Side-chain swaps in a minibinder against a Streptomyces acyl carrier protein

The target, an acyl carrier protein from Streptomyces: MSLYEPVRQCMSQHFNIPVEEITTNATLNDLGMDSLALIELVCVLKEEVHPGLSDADVAVTPDSTFSQAVQAVEAAVASLNAPTDSFPSAALRAAVQK

The starting binder: SKEERKRRRRILKIRELKLGLRVARRTKKQSKSEEDKELLDEIIDEVSDALEDAQQKRDGGVAELFRDIIDNYSELFDDDSVNVFKKLESFAQ

Backbone model:
């Protein structure tokens, strides 16, 4: 599921950025967001969009484009929902049985 | 200019304190322990007082405040929240 529009609306509302300025290739710096604003954004997204988000898991900088920021949030959300089969199931089952 | 740098620094302190306050309030809302909520209320009060001081152009130890939270109250917060407080301490220096 794309988080493009939810993140765009969230940014617009919390940082007072006109939604029409938040375009795919605009950098976060162009939109007036510094490093502290990015930490604030992840906190807001954790509260309003996905409670499992962590600042440590969202890899963005002010030089990131809006599209890259959305992709970073989507990647962080995807890793929270990832199946445990990327984790060795046989080893886990063996550990549990001991 | 000197005056412009002072104004920018104060604005930054206010932003940092507002974010710290947001994290503490969120943690209180999610807490299931009344004892933890009482401690979080004390933290919220301290951060709120520091925010008011910054808004009134009073000097305060904002980095020290976040360090004290990390050192004395980290068990009340999840790892993400502690990481935010560490970043806020760094920005406040």
């Amino acid at each position: 599921m794309s988080l493009y529009e939810p993140v765009r609306q969230c940014m617009s509302q919390h940082f007072n950025i006109p939604v029409e300025e938040i375009t795919t290739n605009a950098t976060l710096n162009d939109l007036g967001m510094d490093s502290l604003a990015l930490i604030e954004l992840v906190c807001v997204l954790k509260e309003e969009v996905h409670p499992g988000l962590s600042d440590a898991d969202v890899a963005v900088t002010p030089d990131s484009t809006f599209s890259q920021a959305v992709q970073a949030v989507e990647a962080a959300v995807a890793s929270l929902n990832a199946p445990t089969d990327s984790f060795p199931s046989a080893a886990l089952r063996a550990a549990v049985q001991k | 200019s000197k005056e412009e740098r002072k104004r920018r620094r104060r604005i930054l302190k206010i932003r940092e304190l507002k974010l710290g306050l947001r994290v503490a309030r969120r943690t209180k809302k999610q807490s299931k322990s009344e004892e933890d909520k009482e401690l979080l209320d004390e933290i919220i009060d301290e951060v709120s007082d520091a925010l008011e001081d910054a808004q009134q152009k009073r000097d305060g130890g904002v980095a020290e405040l976040f360090r004290d939270i990390i050192d004395n109250y980290s068990e009340l917060f999840d790892d993400d929240s502690v990481n935010v407080f560490k970043k806020l301490e760094s920005f406040a220096q």

All structures and outcomes described here are computational predictions, not measurements.

1. R15L/R26H/K87F/F91W alters both contacting helices of the starting design, the first parent. Binder Arg15 and Arg26 form salt bridges with target Asp34 and Glu47, Lys87 pairs with Asp55, and Phe91 rests on Ser35, Leu36 and Ile39. Versus the parent, this variant is predicted to be a far weaker binder. It has no reliable docked position. Removing three salt bridges may be responsible, but the swaps cannot be judged separately.

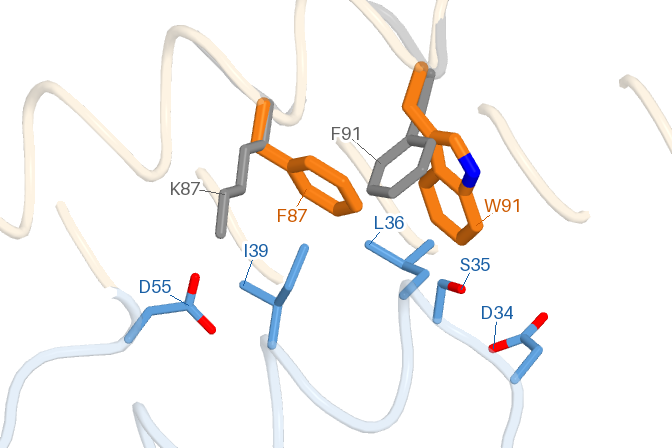
F91W and K87F, overlaid on the parent's pose, near target Asp34, Ser35, Leu36, Ile39 and Asp55, with old side chains gray, new ones orange and target residues blue. Only one of the repeated predictions is pictured each time, with dashes for its possible hydrogen bonds; the discussion ignores those that don't recur across predictions.

2. R22I replaces a helix 1 arginine that pairs with target Glu47. The swap makes the modelled interaction much weaker. Ile22 holds no lasting contact, and binder Arg26 stops packing against Glu47, although Arg15 gains a salt bridge to target Glu40. Isoleucine probably lacks the reach and charge this site needs.

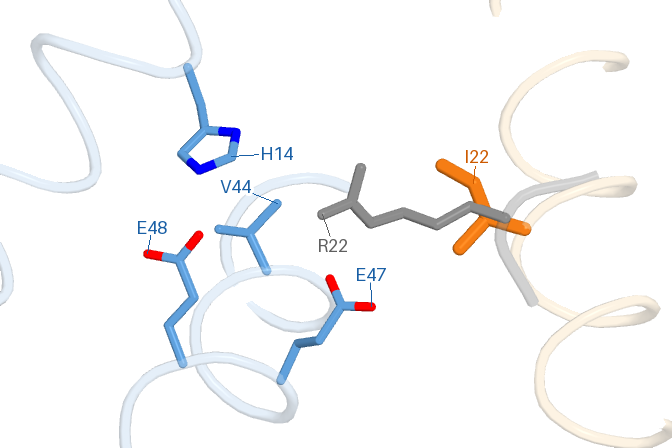
R22I beside target His14, Val44, Glu47 and Glu48.

3. G61P changes a binder loop glycine with no persistent target contact. Once it is made, the binder is expected to grip about as tightly as the parent. Pro61 also stays clear of the target, and the loop seems to tolerate its rigid ring. Glycine is retained.

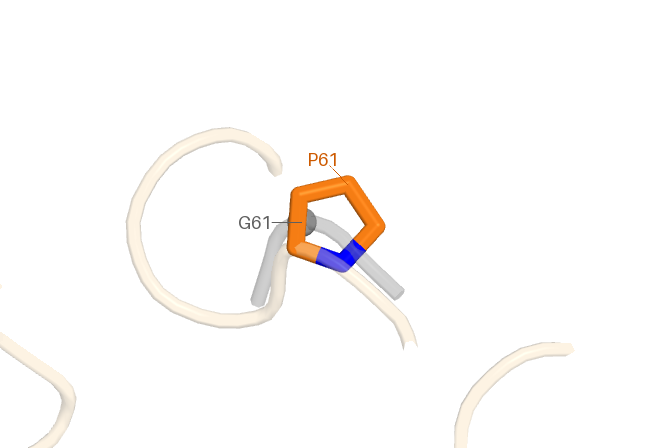
G61P, with no target residue close enough to draw.

4. R22L/Q55E/N83G/S90G replaces binder Arg22, the partner of target Glu47, and Asn83, which grazes target Asp55 and Ala56, along with the non-contacting Gln55 and Ser90. Relative to the parent, predicted binding deteriorates. Leu22 packs against target Cys43, the other new residues make no stable contact, and binder Arg26 and Lys87 lose their salt bridges. Lost charge pairs and two helix-loosening glycines are both plausible causes.

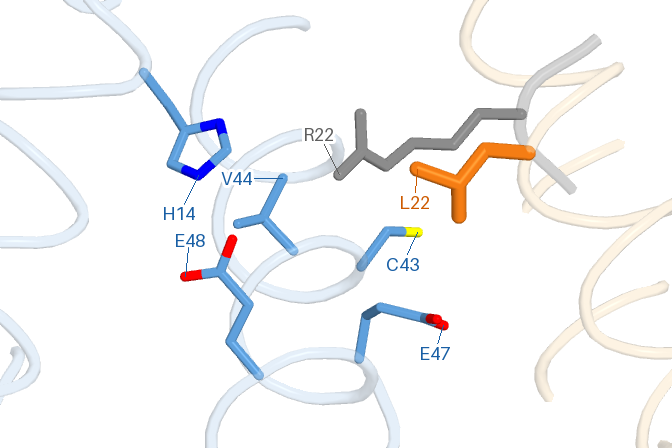
R22L among target His14, Cys43, Val44, Glu47 and Glu48.

5. D80N neutralizes a helix 4 aspartate that pairs with target Lys46 and hydrogen bonds to Ser54 and the Asp55 backbone. Computed binding suffers. Asn80 keeps only the Ser54 contacts. Since the two side chains are nearly the same shape, the carboxylate's charge and hydrogen-bond acceptors appear to matter.

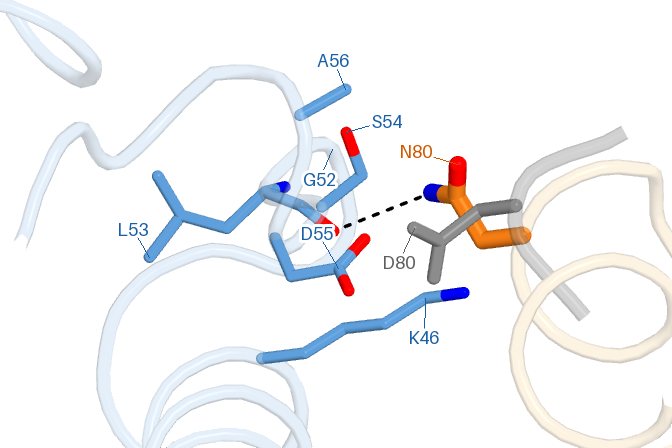
D80N near target Lys46, Ser54, Asp55 and Ala56.

6. V23A shortens a helix 1 valine that only brushes target Cys43. The variant is predicted to be a much weaker binder than the parent, and it cannot be placed on the target with confidence. So light a contact does not explain this; the valine may support the binder's own helix packing.

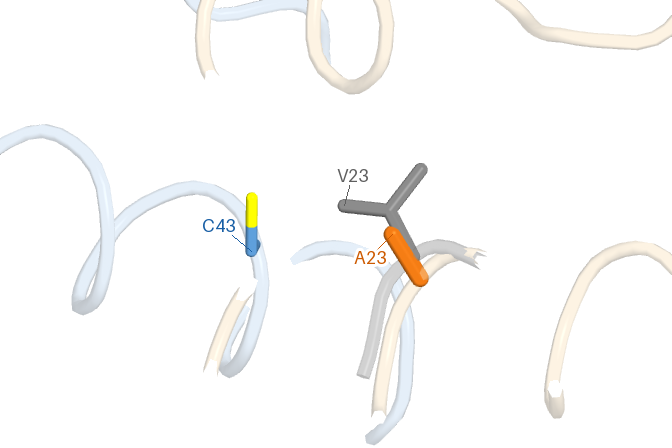
V23A, overlaid on the parent's pose, beside target Cys43.

7. V84I adds one carbon to a helix 4 residue lying against target Ile39. It makes the predicted interaction stronger. Ile84 touches the same residue, and its extra bulk probably fills this hydrophobic contact more completely. The variant becomes the parent.

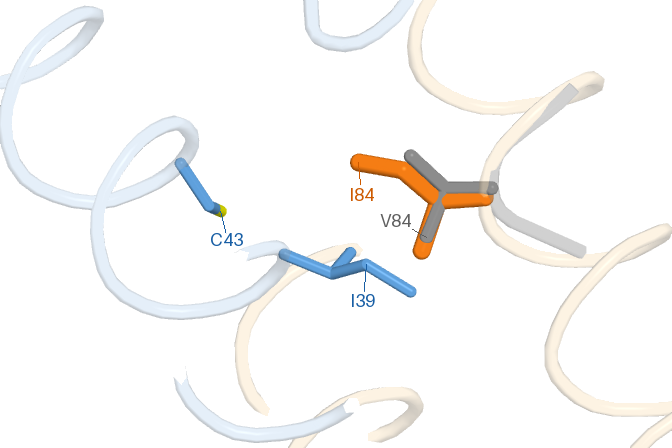
V84I beside target Ile39 and Cys43.

8. R26L/D78Y/D80H/K87W replaces four charged binder residues: Arg26 pairs with target Glu47, Asp78 and Asp80 with Lys46, and Lys87 with Asp55. With these swaps, the binder is expected to grip far more loosely than the parent. Leu26 packs on target Glu47, Tyr78 on Ser54, and Trp87 on Ser35, Leu36 and Ile39, while His80 hydrogen bonds to Lys46 and the Ser54 backbone. Binder Phe91 loses Leu36 and Ile39, perhaps displaced by the tryptophan. The new contacts apparently cannot make up for the lost salt bridges.

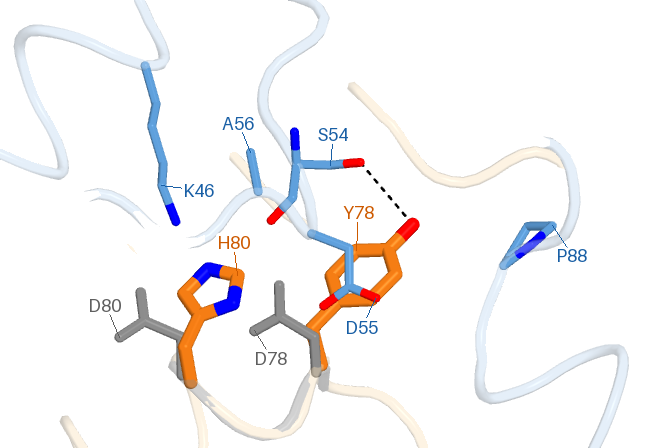
D80H and D78Y, with the old binder overlaid on the new pose, near target Lys46, Ser54, Asp55 and Ala56.

9. L12F/R15N/R22Y/I84L changes binder Leu12, which skims target Leu36; Arg15 and Arg22, which pair with Asp34 and Glu47; and Ile84, which sits on Ile39. Predicted binding deteriorates sharply, and no dependable pose emerges. Losing two arginines is a reasonable explanation, though the hydrophobic swaps may contribute.

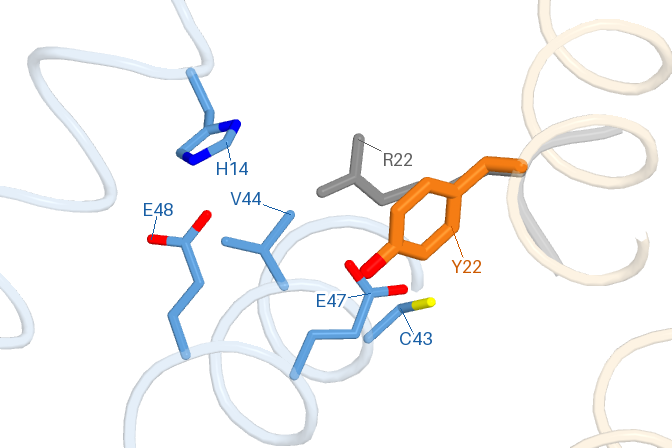
R22Y, overlaid on the parent's pose, near target His14, Cys43, Val44, Glu47 and Glu48.

10. R26I removes a binder arginine that packs and pairs with target Glu47 but lies near the like-charged Lys46. Modelled binding suffers. Ile26 still touches Glu47, and binder Arg22 and Ile84 gain packing on target Val44 and Asp55, respectively. Relieving the repulsion seems not to repay the loss of a long, charged side chain.

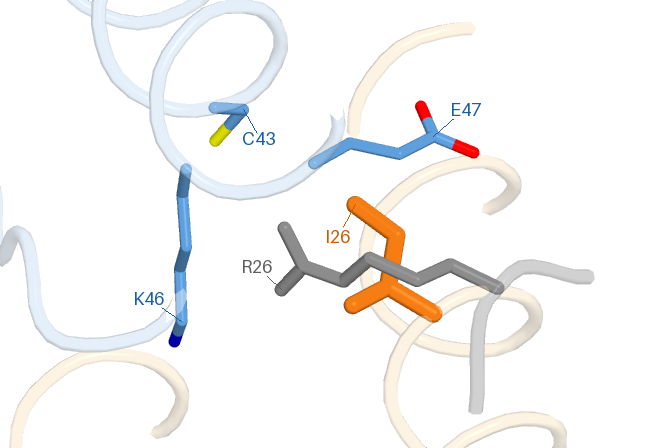
R26I beside target Cys43, Lys46 and Glu47.

11. L12Q/E16Q/D80E/F91M alters binder Leu12 and Glu16, both at the fringe of target Leu36; Asp80, which engages Lys46, Ser54 and the Asp55 backbone; and Phe91, which covers Leu36 and Ile39. The variant is predicted to be a weaker binder than the parent. Gln16 packs on Leu36, and Met91 on Ser35 and Leu36. Glu80 keeps its salt bridge but loses the backbone hydrogen bond, and binder Arg26 no longer pairs with Glu47. Glutamate may be too long here, although no swap is isolated.

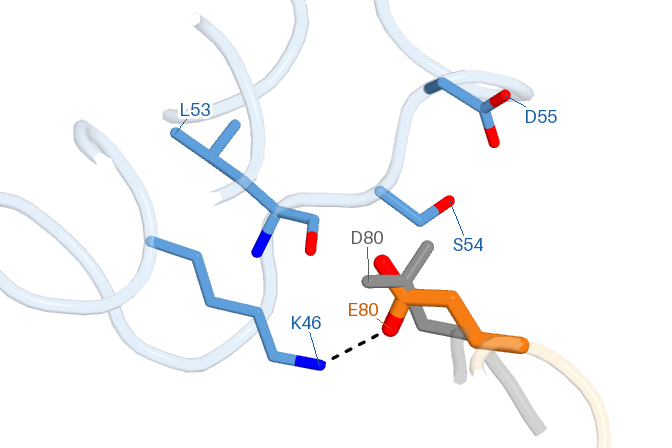
D80E near target Lys46, Leu53, Ser54 and Asp55.

12. Q55E, now alone, charges a binder helix 2 glutamine that has no regular target contact. It makes the computed interaction stronger. Glu55 also stays off the target, while binder Arg26 gains packing on target Lys46 and loses its Glu47 salt bridge. These contacts do not explain the gain, which may arise within the binder. The variant becomes the parent, so this swap was probably not the liability in variant 4.

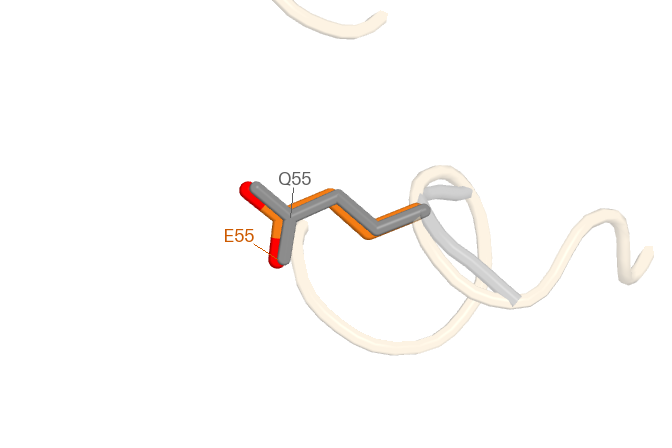
Q55E, with no target residue close enough to draw.

13. L12I/E16A/Q30E/F91M changes binder Leu12 and Glu16, which lightly touch target Leu36, the non-contacting Gln30, and Phe91, which lies on Leu36 and Ile39. Once these swaps are made, the binder is expected to grip more tightly than the parent. Ile12 and Ala16 remain marginal contacts, Glu30 makes none, Met91 spans target Ser35, Leu36 and Ile39, and binder Arg26 regains its Glu47 salt bridge. Flexible methionine may suit this patch, but it also appears in variant 11, and credit belongs to the set. All four swaps enter the parent.

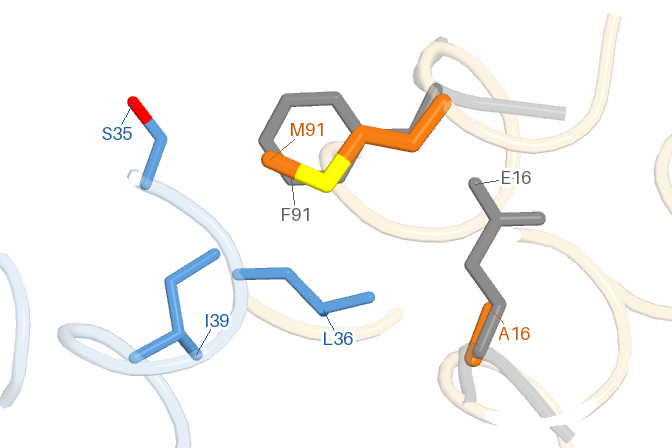
F91M and E16A near target Ser35, Leu36 and Ile39.

14. R26I is made again in the updated parent, where binder Arg26 packs on target Lys46 and Glu47 and pairs with the latter. Predicted binding deteriorates greatly. Ile26 touches only Glu47, and binder Asn83 loses a hydrogen bond to target Asp55. Arginine's reach across both residues may matter alongside its charge, since variant 12 gains despite lacking the salt bridge.

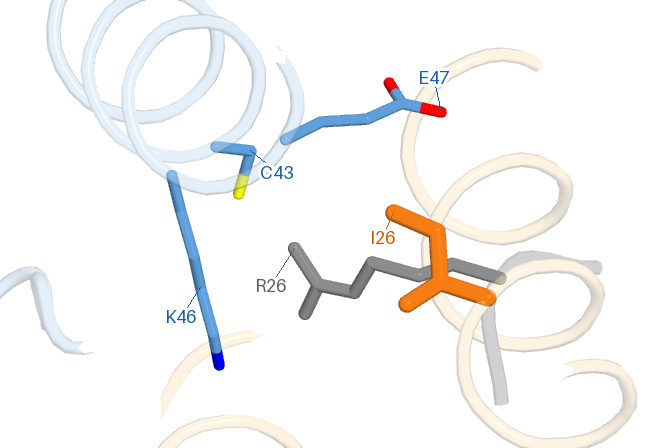
R26I in the updated parent, beside target Cys43, Lys46 and Glu47.

15. E35K reverses the charge of a binder helix 2 residue that makes no sustained target contact. Computed binding is essentially unaffected. Lys35 makes none either, which suggests that charge here matters little. The parent keeps its glutamate.

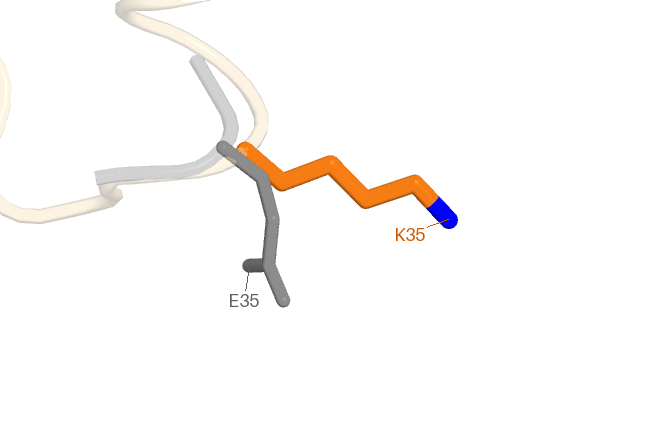
E35K, with no target residue close enough to draw.

16. A16G strips the methyl group from a helix 1 alanine that grazes target Leu36. Versus the parent, the variant is predicted to be a far weaker binder. Gly16 still grazes Leu36, but binder Asn83 loses its hydrogen bond to target Asp55. The local contact explains little; glycine probably destabilizes the helix that presents the arginines.

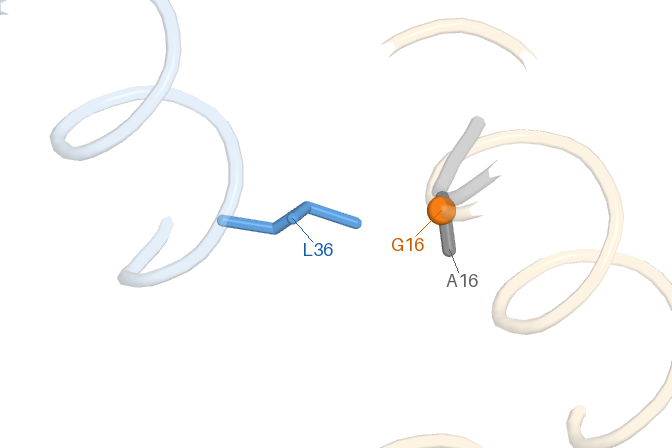
A16G beside target Leu36.

17. D80L puts a hydrophobic side chain where the binder's aspartate engages target Lys46, Ser54 and the Asp55 backbone. It makes the modelled interaction much weaker. Leu80 only brushes Asp55, binder Lys87 loses its salt bridge to that residue, and Met91 leaves target Ile39. Asp80 therefore seems to anchor helix 4 against the target.

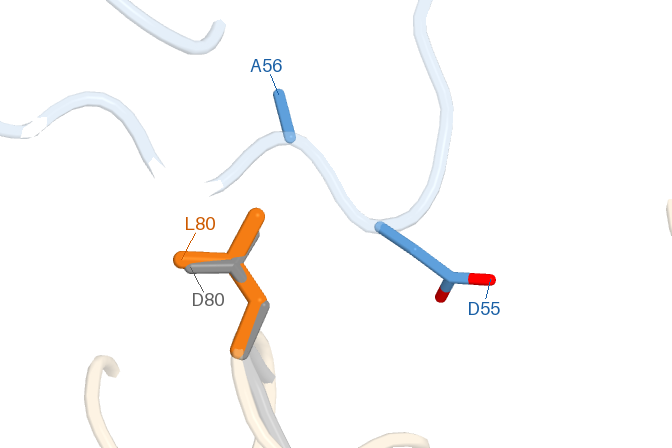
D80L, with the old binder overlaid on the new pose, near target Asp55 and Ala56.

The best design is variant 13, which carries L12I/E16A/Q30E/Q55E/V84I/F91M. It is predicted to bind far better than the starting design, with a confidently modelled interface.

Its sequence: SKEERKRRRRIIKIRALKLGLRVARRTKKESKSEEDKELLDEIIDEVSDALEDAEQKRDGGVAELFRDIIDNYSELFDDDSVNIFKKLESMAQ

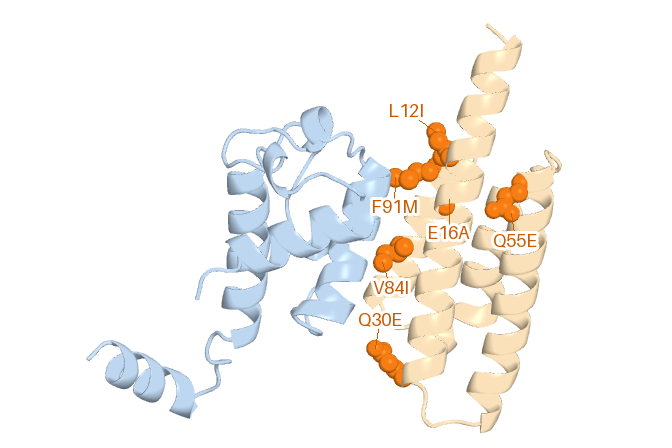
The final complex, with the target pale blue, the binder pale orange and side chains that differ from the start shown as orange spheres.

The predictions favor a hydrophobic core bordered by charge pairs. At the core, binder Leu19 lies on target Ile39, Glu40 and Cys43, isoleucine is preferred to valine at binder position 84 against Ile39, and Met91 covers Ser35, Leu36 and Ile39, though its own contribution is not isolated.

Around that core, the models favor binder arginines at 22 and 26 facing target Glu47, and a short acid at 80 to engage Lys46, Ser54 and the Asp55 backbone. The best design also pairs binder Arg15 with target Asp34, Asp78 with Lys46, and Lys87 with Asp55, and has Asn83 hydrogen bonding to Asp55; these four positions are changed only in combinations.

The predictions disfavor trading these charged residues for hydrophobic ones, neutralizing Asp80, shrinking Val23 to alanine and placing glycine at 16. Away from the interface, binder positions 35 and 61 tolerate the swaps tried, and glutamate is favored at 55 for reasons the contacts do not reveal.